# Mutating a minibinder against a Treponema cyclophilin-like protein

The target is a cyclophilin-like domain-containing protein from Treponema.

Target sequence: MISFLNQPILQYSNEIRSAVLIVHGDKAYSYYFGKDAYENMIKDMQIDGTVLDVEWENNNTVKELKEELKQGEVTIRLSKYSDFEQVGELGKTYSSSDKRITAEAGDIMLYSGNKIVVFYGANTWEYTRIGKIKNLSKEEIKRLLSNSDVVLKIKME

Starting binder: NIYENLLEILRRYFGDEEAREYLEKIVERIEQLLERDGISVEEIVEDIRERFEEKVEERGAELSENDLRDFMMDIFLLTKRLKAERAAQ

Here is the predicted structure of the unmutated complex.
């Protein structure tokens, strides 16, 4: 059995999370070092119970989404659309800065200001980036997203 | 919401009152098609798309690629929602 020591160390900031992932090259176990870092690190996204480690974009869309999450967990039913994406309604319109982008498996995009799209294939269109899944391979993402509609849950701990 | 998104697109081509009337007809058509055995969501979206394109053409307007894509995605999601609501009754 191979496992990392399960010590309370700093688990989540984008910088620390990236360093831990690089060391492992697979699903990383993180450690906590302090209360401030611990409180800032826990953002949880799941698709059908599979926990995702998402590198969030730094833009107005994500800022507004984080404000929504302060009011509680967000659950979005996603539907398979066009053989490369899962799409769902956000229930409101977010600020967007759409650019022509080639989205790839693992990308999370805002479409038309009011839809969230999680990619398991590729498409080039006008999108605003929300984030990117970091803890799954492209093959794992395709298995998660290409077979049936899924449920996305987003919370801030 | 989906209804407001669709209405915004339809207003670009038909004006406010006709757009509202047409959205009601779109919902009715989706509900009729959902009653058919074996019809797919994709077939419903295609039926609505064809009718929308015809109606825009009859007005002498050109439908932008962006509006058509937005419309089709919204119709897809509306159809999925209505199908789920029907199954829950």
């Amino acid at each position: 059995m191979i496992s990392f020591l399960n010590q309370p160390i700093l688990q989540y900031s984008n910088e620390i999370r990236s360093a831990v992932l690089i060391v492992h090259g697979d699903k990383a176990y993180s450690y906590y070092f302090g209360k401030d870092a611990y409180e800032n690190m826990i953002k949880d996204m799941q698709i059908d119970g599979t926990v995702l480690d998402v590198e969030w974009e730094n833009n107005n869309t994500v800022k507004e989404l984080k404000e929504e999450l302060k009011q509680g967990e967000v659950t979005i039913r996603l539907s398979k659309y066009s053989d490369f994406e899962q799409v769902g309604e956000l229930g409101k319109t977010y600020s967007s800065s759409d650019k022509r982008i080639t989205a790839e498996a693992g990308d999370i995009m805002l479409y038309s200001g009011n839809k969230i799209v999680v990619f398991y294939g590729a498409n080039t269109w006008e999108y605003t980036r929300i984030g990117k899944i970091k803890n799954l391979s492209k093959e794992e993402i395709k298995r998660l997203l290409s077979n049936s509609d899924v449920v996305l849950k987003i919370k801030m701990e | 919401n989906i209804y407001e998104n669709l209405l915004e697109i339809l207003r670009r081509y038909f004006g406010d009152e006709e757009a509202r009337e047409y959205l009601e007809k779109i919902v009715e058509r989706i509900e009729q098609l959902l009653e058919r055995d074996g019809i797919s969501v994709e077939e419903i979206v295609e039926d609505i798309r064809e009718r929308f394109e015809e109606k825009v053409e009859e007005r002498g307007a050109e439908l932008s690629e962006n509006d058509l894509r937005d419309f089709m995605m919204d119709i897809f999601l509306l159809t999925k929602r209505l199908k789920a609501e029907r199954a829950a009754q």

All structures and binding effects here come from computed predictions, not measurements.

## The middle of the binder's helix 4

The D70A variant should bind better than the starting design, our first template: agree or disagree?

Prediction: Agree, it binds better. The binder's D70 hydrogen-bonds to target Y111, and A70 makes such a bond through its backbone. Binder N5 also gains packing against target N114. Alanine may avoid the cost of burying a charge. D70A joins the template.

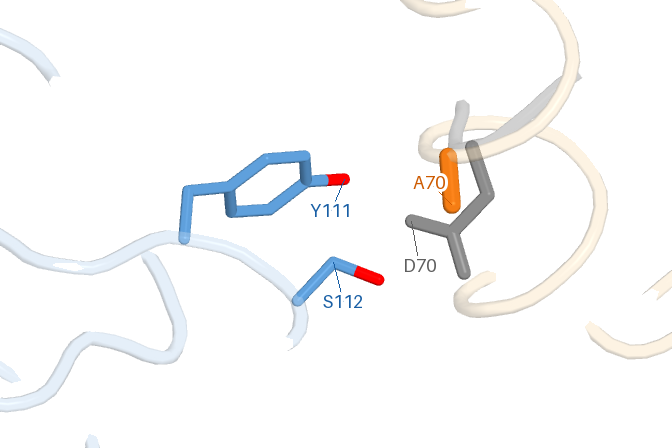
D70A near target Y111 and S112, with the old side chain in gray, the new one in orange and target residues in blue. Throughout, dashed lines are the polar contacts of just the one model drawn; the text counts only contacts that most of the models share.

How does M73Y alter the modelled interaction?

Prediction: It is greatly diminished. The binder's M73 rests against target Y81, V87, Y111 and K115. Tyrosine keeps these neighbors and adds a hydrogen bond to target E85, so the contacts don't explain the drop. The template keeps M73.

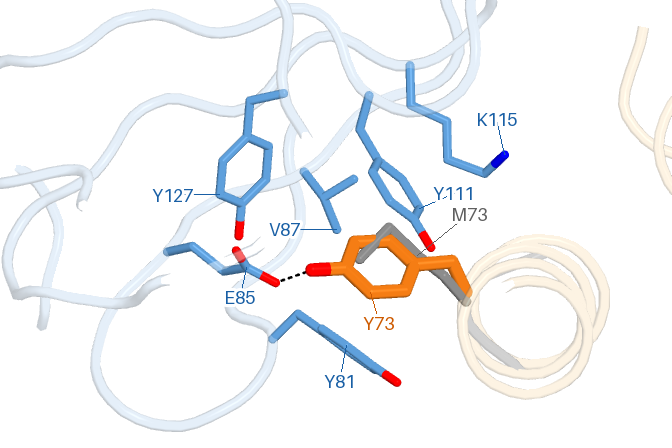
M73Y among target Y81, E85, V87, Y111 and K115.

## Around the target's D149

Is the binder's K80M variant expected to bind worse?

Prediction: Yes, worse. Lysine forms a salt bridge with target D149, whereas uncharged methionine only grazes S79 and D149. Binder F76 gains packing on target V87 and binder R69 loses it on Y111, but the missing charge is the likeliest cause. Lysine stays.

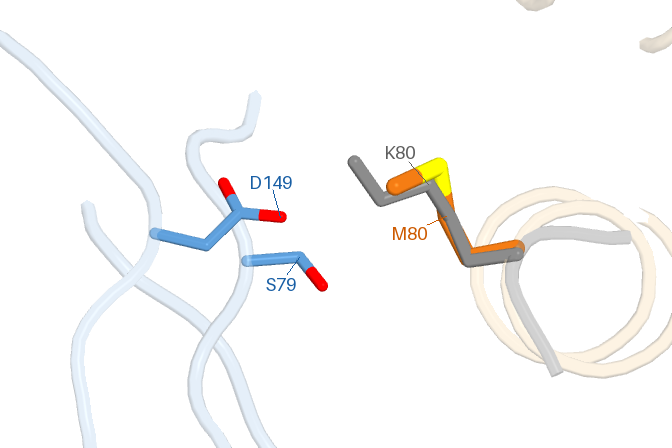
K80M beside target S79 and D149.

Does the K80Y variant bind less well than the template in the model?

Prediction: Yes, much less well. Tyrosine also gives up the salt bridge and hardly reaches target S79 and D149. With two neutral replacements falling short, this position seems to need its positive charge. The template is unchanged.

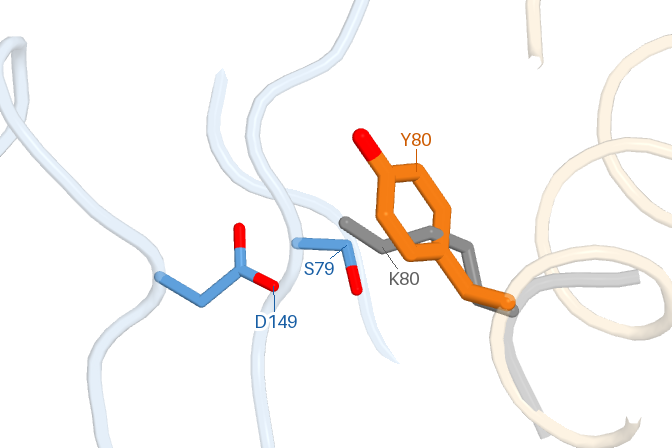
K80Y beside target S79 and D149.

## Along helix 4 and beyond

E65H, D74R and F76L together should improve on the template: agree or disagree?

Prediction: Disagree; binding is far worse. In the template, E65 lies against target W125, D74 pairs with target K115, and F76 covers target S79, K80 and Y81. The variant has no reliable docked structure. Arginine facing lysine could be repulsive, but no mutation can be blamed individually, and none is kept.

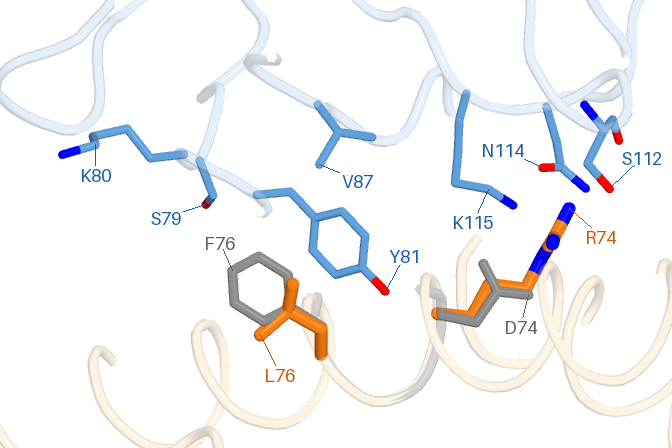
F76L and D74R, laid onto the template's pose, near target S79, K80, Y81 and K115.

What do Y22F, E65Q and A84R do to the computed interaction?

Prediction: They enhance it. Binder position 22, in helix 2, makes no lasting target contact as either residue, and Q65 touches target W125 less than glutamate did. Unlike alanine, R84 reaches the target and packs against its R77, despite their like charges. These contacts don't reveal which change helps. All three enter the template.

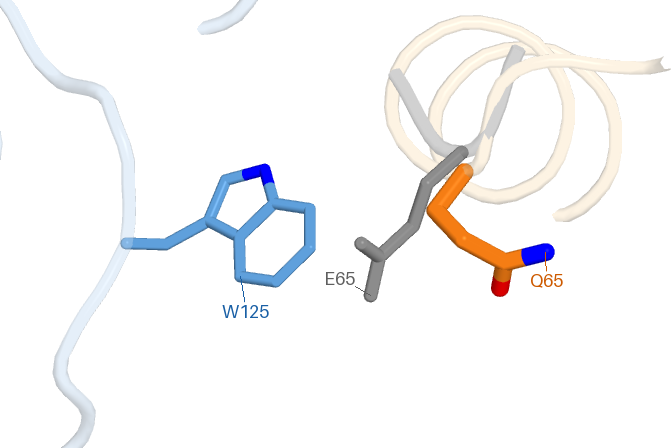
E65Q next to target W125.

Is a binder with N1H, R69T and L77R expected to bind worse?

Prediction: Yes, far worse. The template's N1 only skims the target, but its R69 forms a salt bridge with target E85, hydrogen-bonds to Y111 and packs against Y111 and W125. Its L77 sits on target V87, G88 and K115. The variant cannot be placed with confidence. Shortening residue 69 or charging residue 77 could each be costly, and the set is dropped.

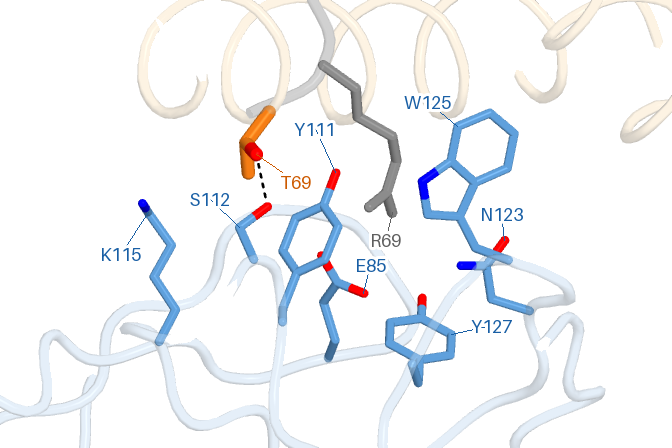
R69T near target E85, Y111, W125 and Y127.

## The target's aromatic surface, from W125 to Y81

Does the N66H variant bind less well than the template in the model?

Prediction: No, about as well. The binder's N66 brushes target Y111, W125 and E126. Histidine settles against W125 and E126, but that packing apparently adds little. N66 remains.

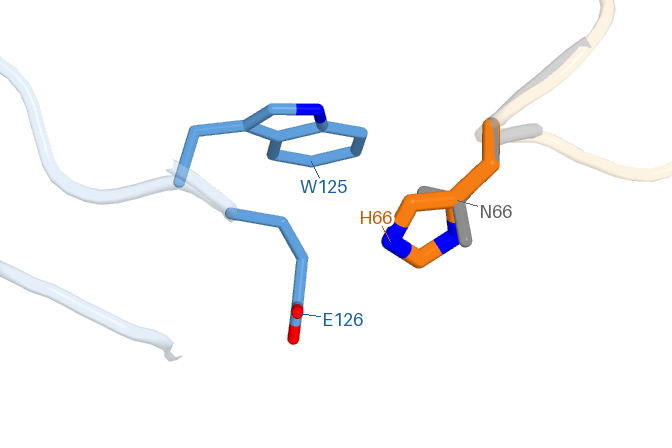
N66H beside target W125 and E126.

The M72K variant should be a better binder: agree or disagree?

Prediction: Disagree; it is about equal. Methionine and lysine both make only glancing contact with target Y81, which probably explains the indifference. The template keeps M72.

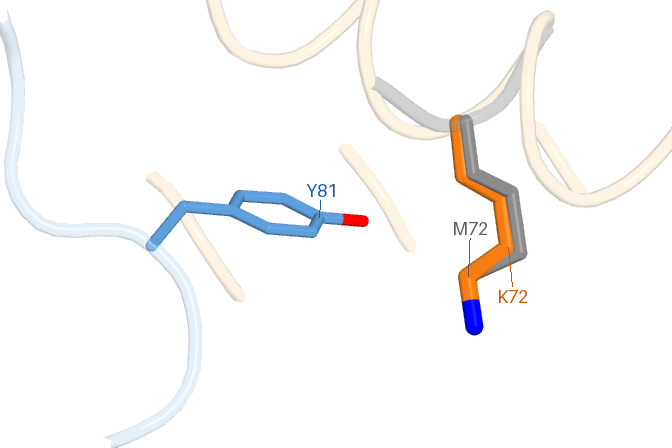
M72K near target Y81.

How do F14I, Q65E, N66H and M73Y together alter the modelled interaction?

Prediction: It is enhanced. Binder position 14, in helix 1, has no steady target contact before or after, while E65 restores packing on target W125. H66 now hydrogen-bonds to target D98, makes a backbone hydrogen bond with Y111, and packs against D98, Y111, S112 and E126. Y73 keeps methionine's neighbors, reaches target V117 and hydrogen-bonds to E85.

Elsewhere, binder D74 gains packing on target K115 and F76 on V87. Binder R69 and A70 lose their hydrogen bonds to target Y111, and L77 leaves K115. Alone in earlier templates, N66H was neutral and M73Y very harmful, so their value seems to depend on context. No single mutation earns the credit, and all four join the template.

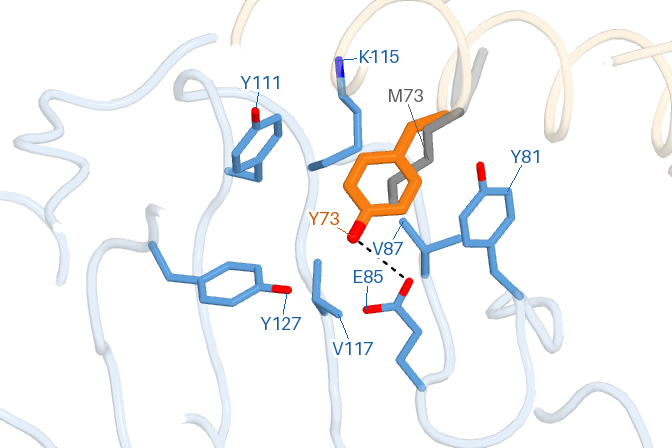
M73Y among target Y81, E85, V87, Y111, K115 and V117.

Is the H66I variant expected to bind worse?

Prediction: Yes, far worse. Isoleucine loses histidine's links to target D98, Y111 and S112, and only skims W125 and E126. Binder A70 and L77 regain earlier contacts, but R69, Y73 and D74 each lose packing. Histidine's polar ring probably matters here because it reaches target D98, which it did not do when introduced alone. H66 stays.

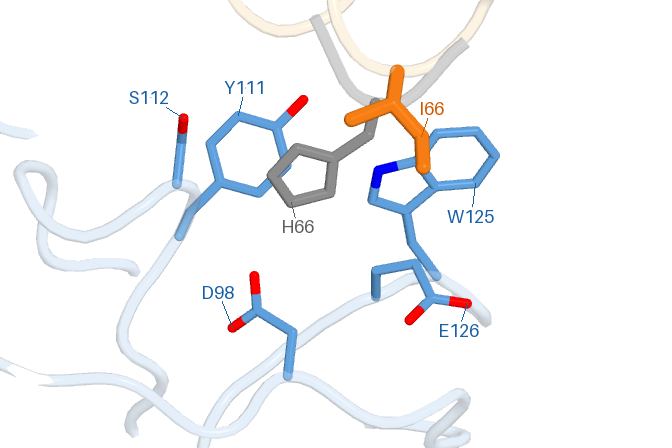
H66I near target D98, Y111, S112, W125 and E126.

Does the R69L variant bind less well than the template in the model?

Prediction: Yes, much less well. Leucine packs against target Y111 and W125, as arginine does, but the binder shifts. Its H66 loses target D98 and the backbone bond to Y111, and hydrogen-bonds to E126 instead. Arginine's long, charged side chain suits aromatic rings and may hold the helix in position. R69 is retained.

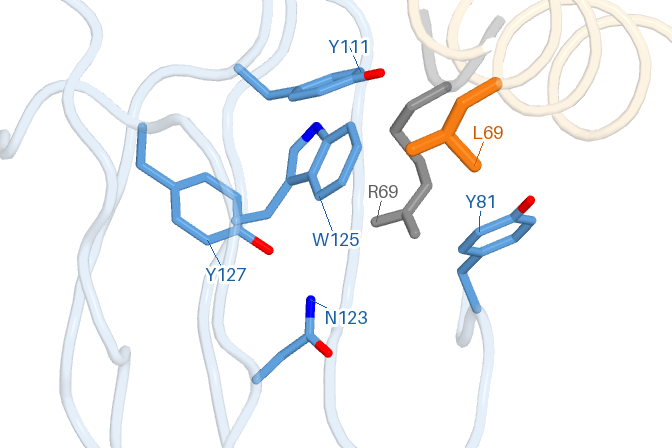
R69L beside target Y111, W125 and Y127.

## Around the target's V87

The L77K variant should improve on the template: agree or disagree?

Prediction: Disagree; it binds far worse. The binder's L77 lies across target V87, G88 and E89, while the lysine variant yields no dependable pose. The earlier variant containing L77R fared similarly, suggesting that this spot prefers a nonpolar side chain to a positive one. Leucine stays.

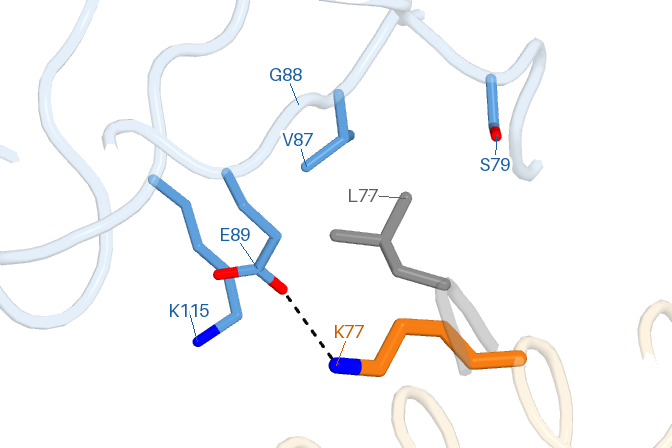
L77K near target V87, G88, E89 and K115.

What does F76Y do to the computed interaction?

Prediction: It leaves it essentially unaltered. Phenylalanine packs against target S79, K80, Y81 and V87. Tyrosine keeps K80 and Y81 and hydrogen-bonds to the backbone of target K80, perhaps offsetting the lost packing. The template keeps F76.

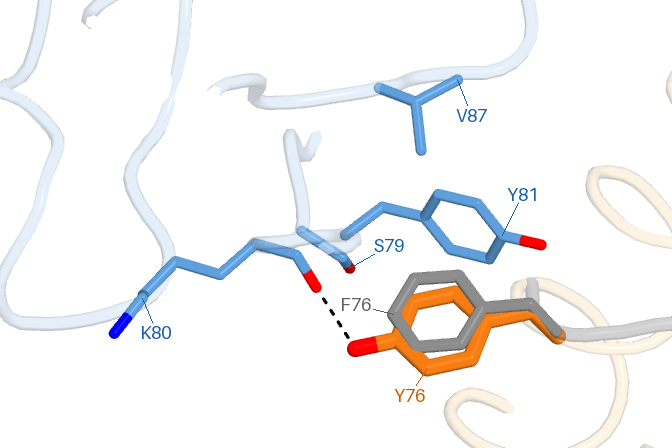
F76Y among target S79, K80, Y81 and V87.

Is a binder with N1K, H66D, M72W and Y73F expected to bind worse?

Prediction: Yes, far worse. Binder K1 packs on target G91, which asparagine only brushed, while W72 loses even methionine's light touch on Y81. D66 gives up histidine's hydrogen bonds, and target D98 may repel it. F73, lacking a hydroxyl, loses target E85 as well as V117. Binder A70, D74 and F76 also shed packing. The result fits H66I, but the blame cannot be divided, and the template stands.

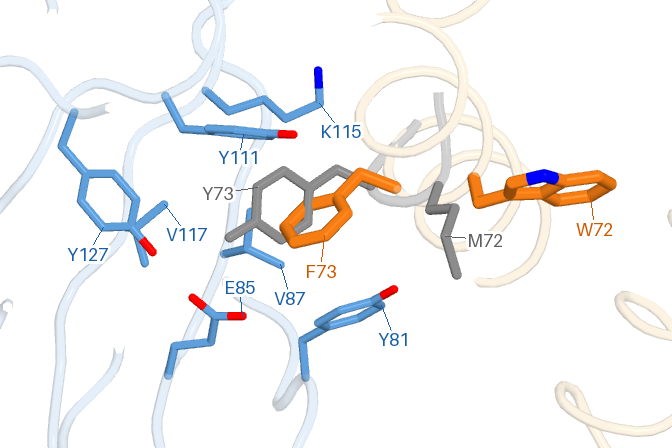
Y73F and M72W near target Y81, E85, V87, Y111, K115 and V117.

## The whole interface

The best design carries F14I, Y22F, N66H, D70A, M73Y and A84R, with position 65 back at glutamate. It has a confidently modelled interface and is predicted to bind far better than the start.

Final binder: NIYENLLEILRRYIGDEEAREFLEKIVERIEQLLERDGISVEEIVEDIRERFEEKVEERGAELSEHDLRAFMYDIFLLTKRLKRERAAQ

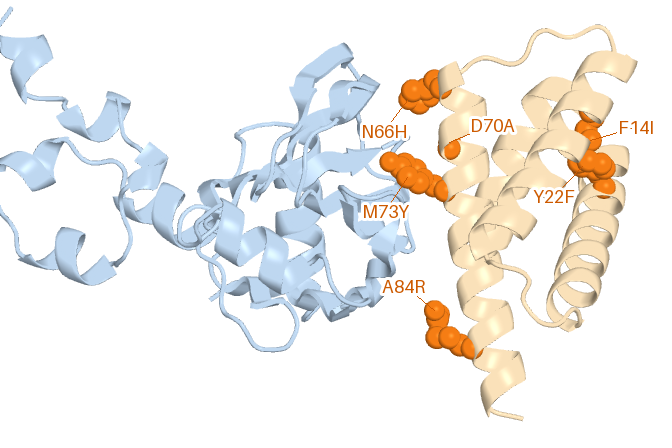
The final complex, with the target in pale blue, the binder in pale orange and side chains that differ from the start as orange spheres.

The predictions favor a binder that lays helix 4 across the target's strands. They support arginine at binder position 69 against target Y111 and W125, a small alanine at 70, nonpolar leucine at 77 over target V87, and positive lysine at 80 facing target D149. Either phenylalanine or tyrosine suits 76. Histidine at 66, bonded to target D98, and tyrosine at 73, bonded to target E85, are favored in the final combination, though neither helped alone.

Binder D74 pairs with target K115, and helix 1 contributes I2 and N5 near target E89 and N114, but these were never tested individually. Position 72 tolerates lysine as well as methionine. The predictions argue against removing the charge at 80, adding a positive charge at 77, or putting a branched nonpolar side chain at 66 or 69.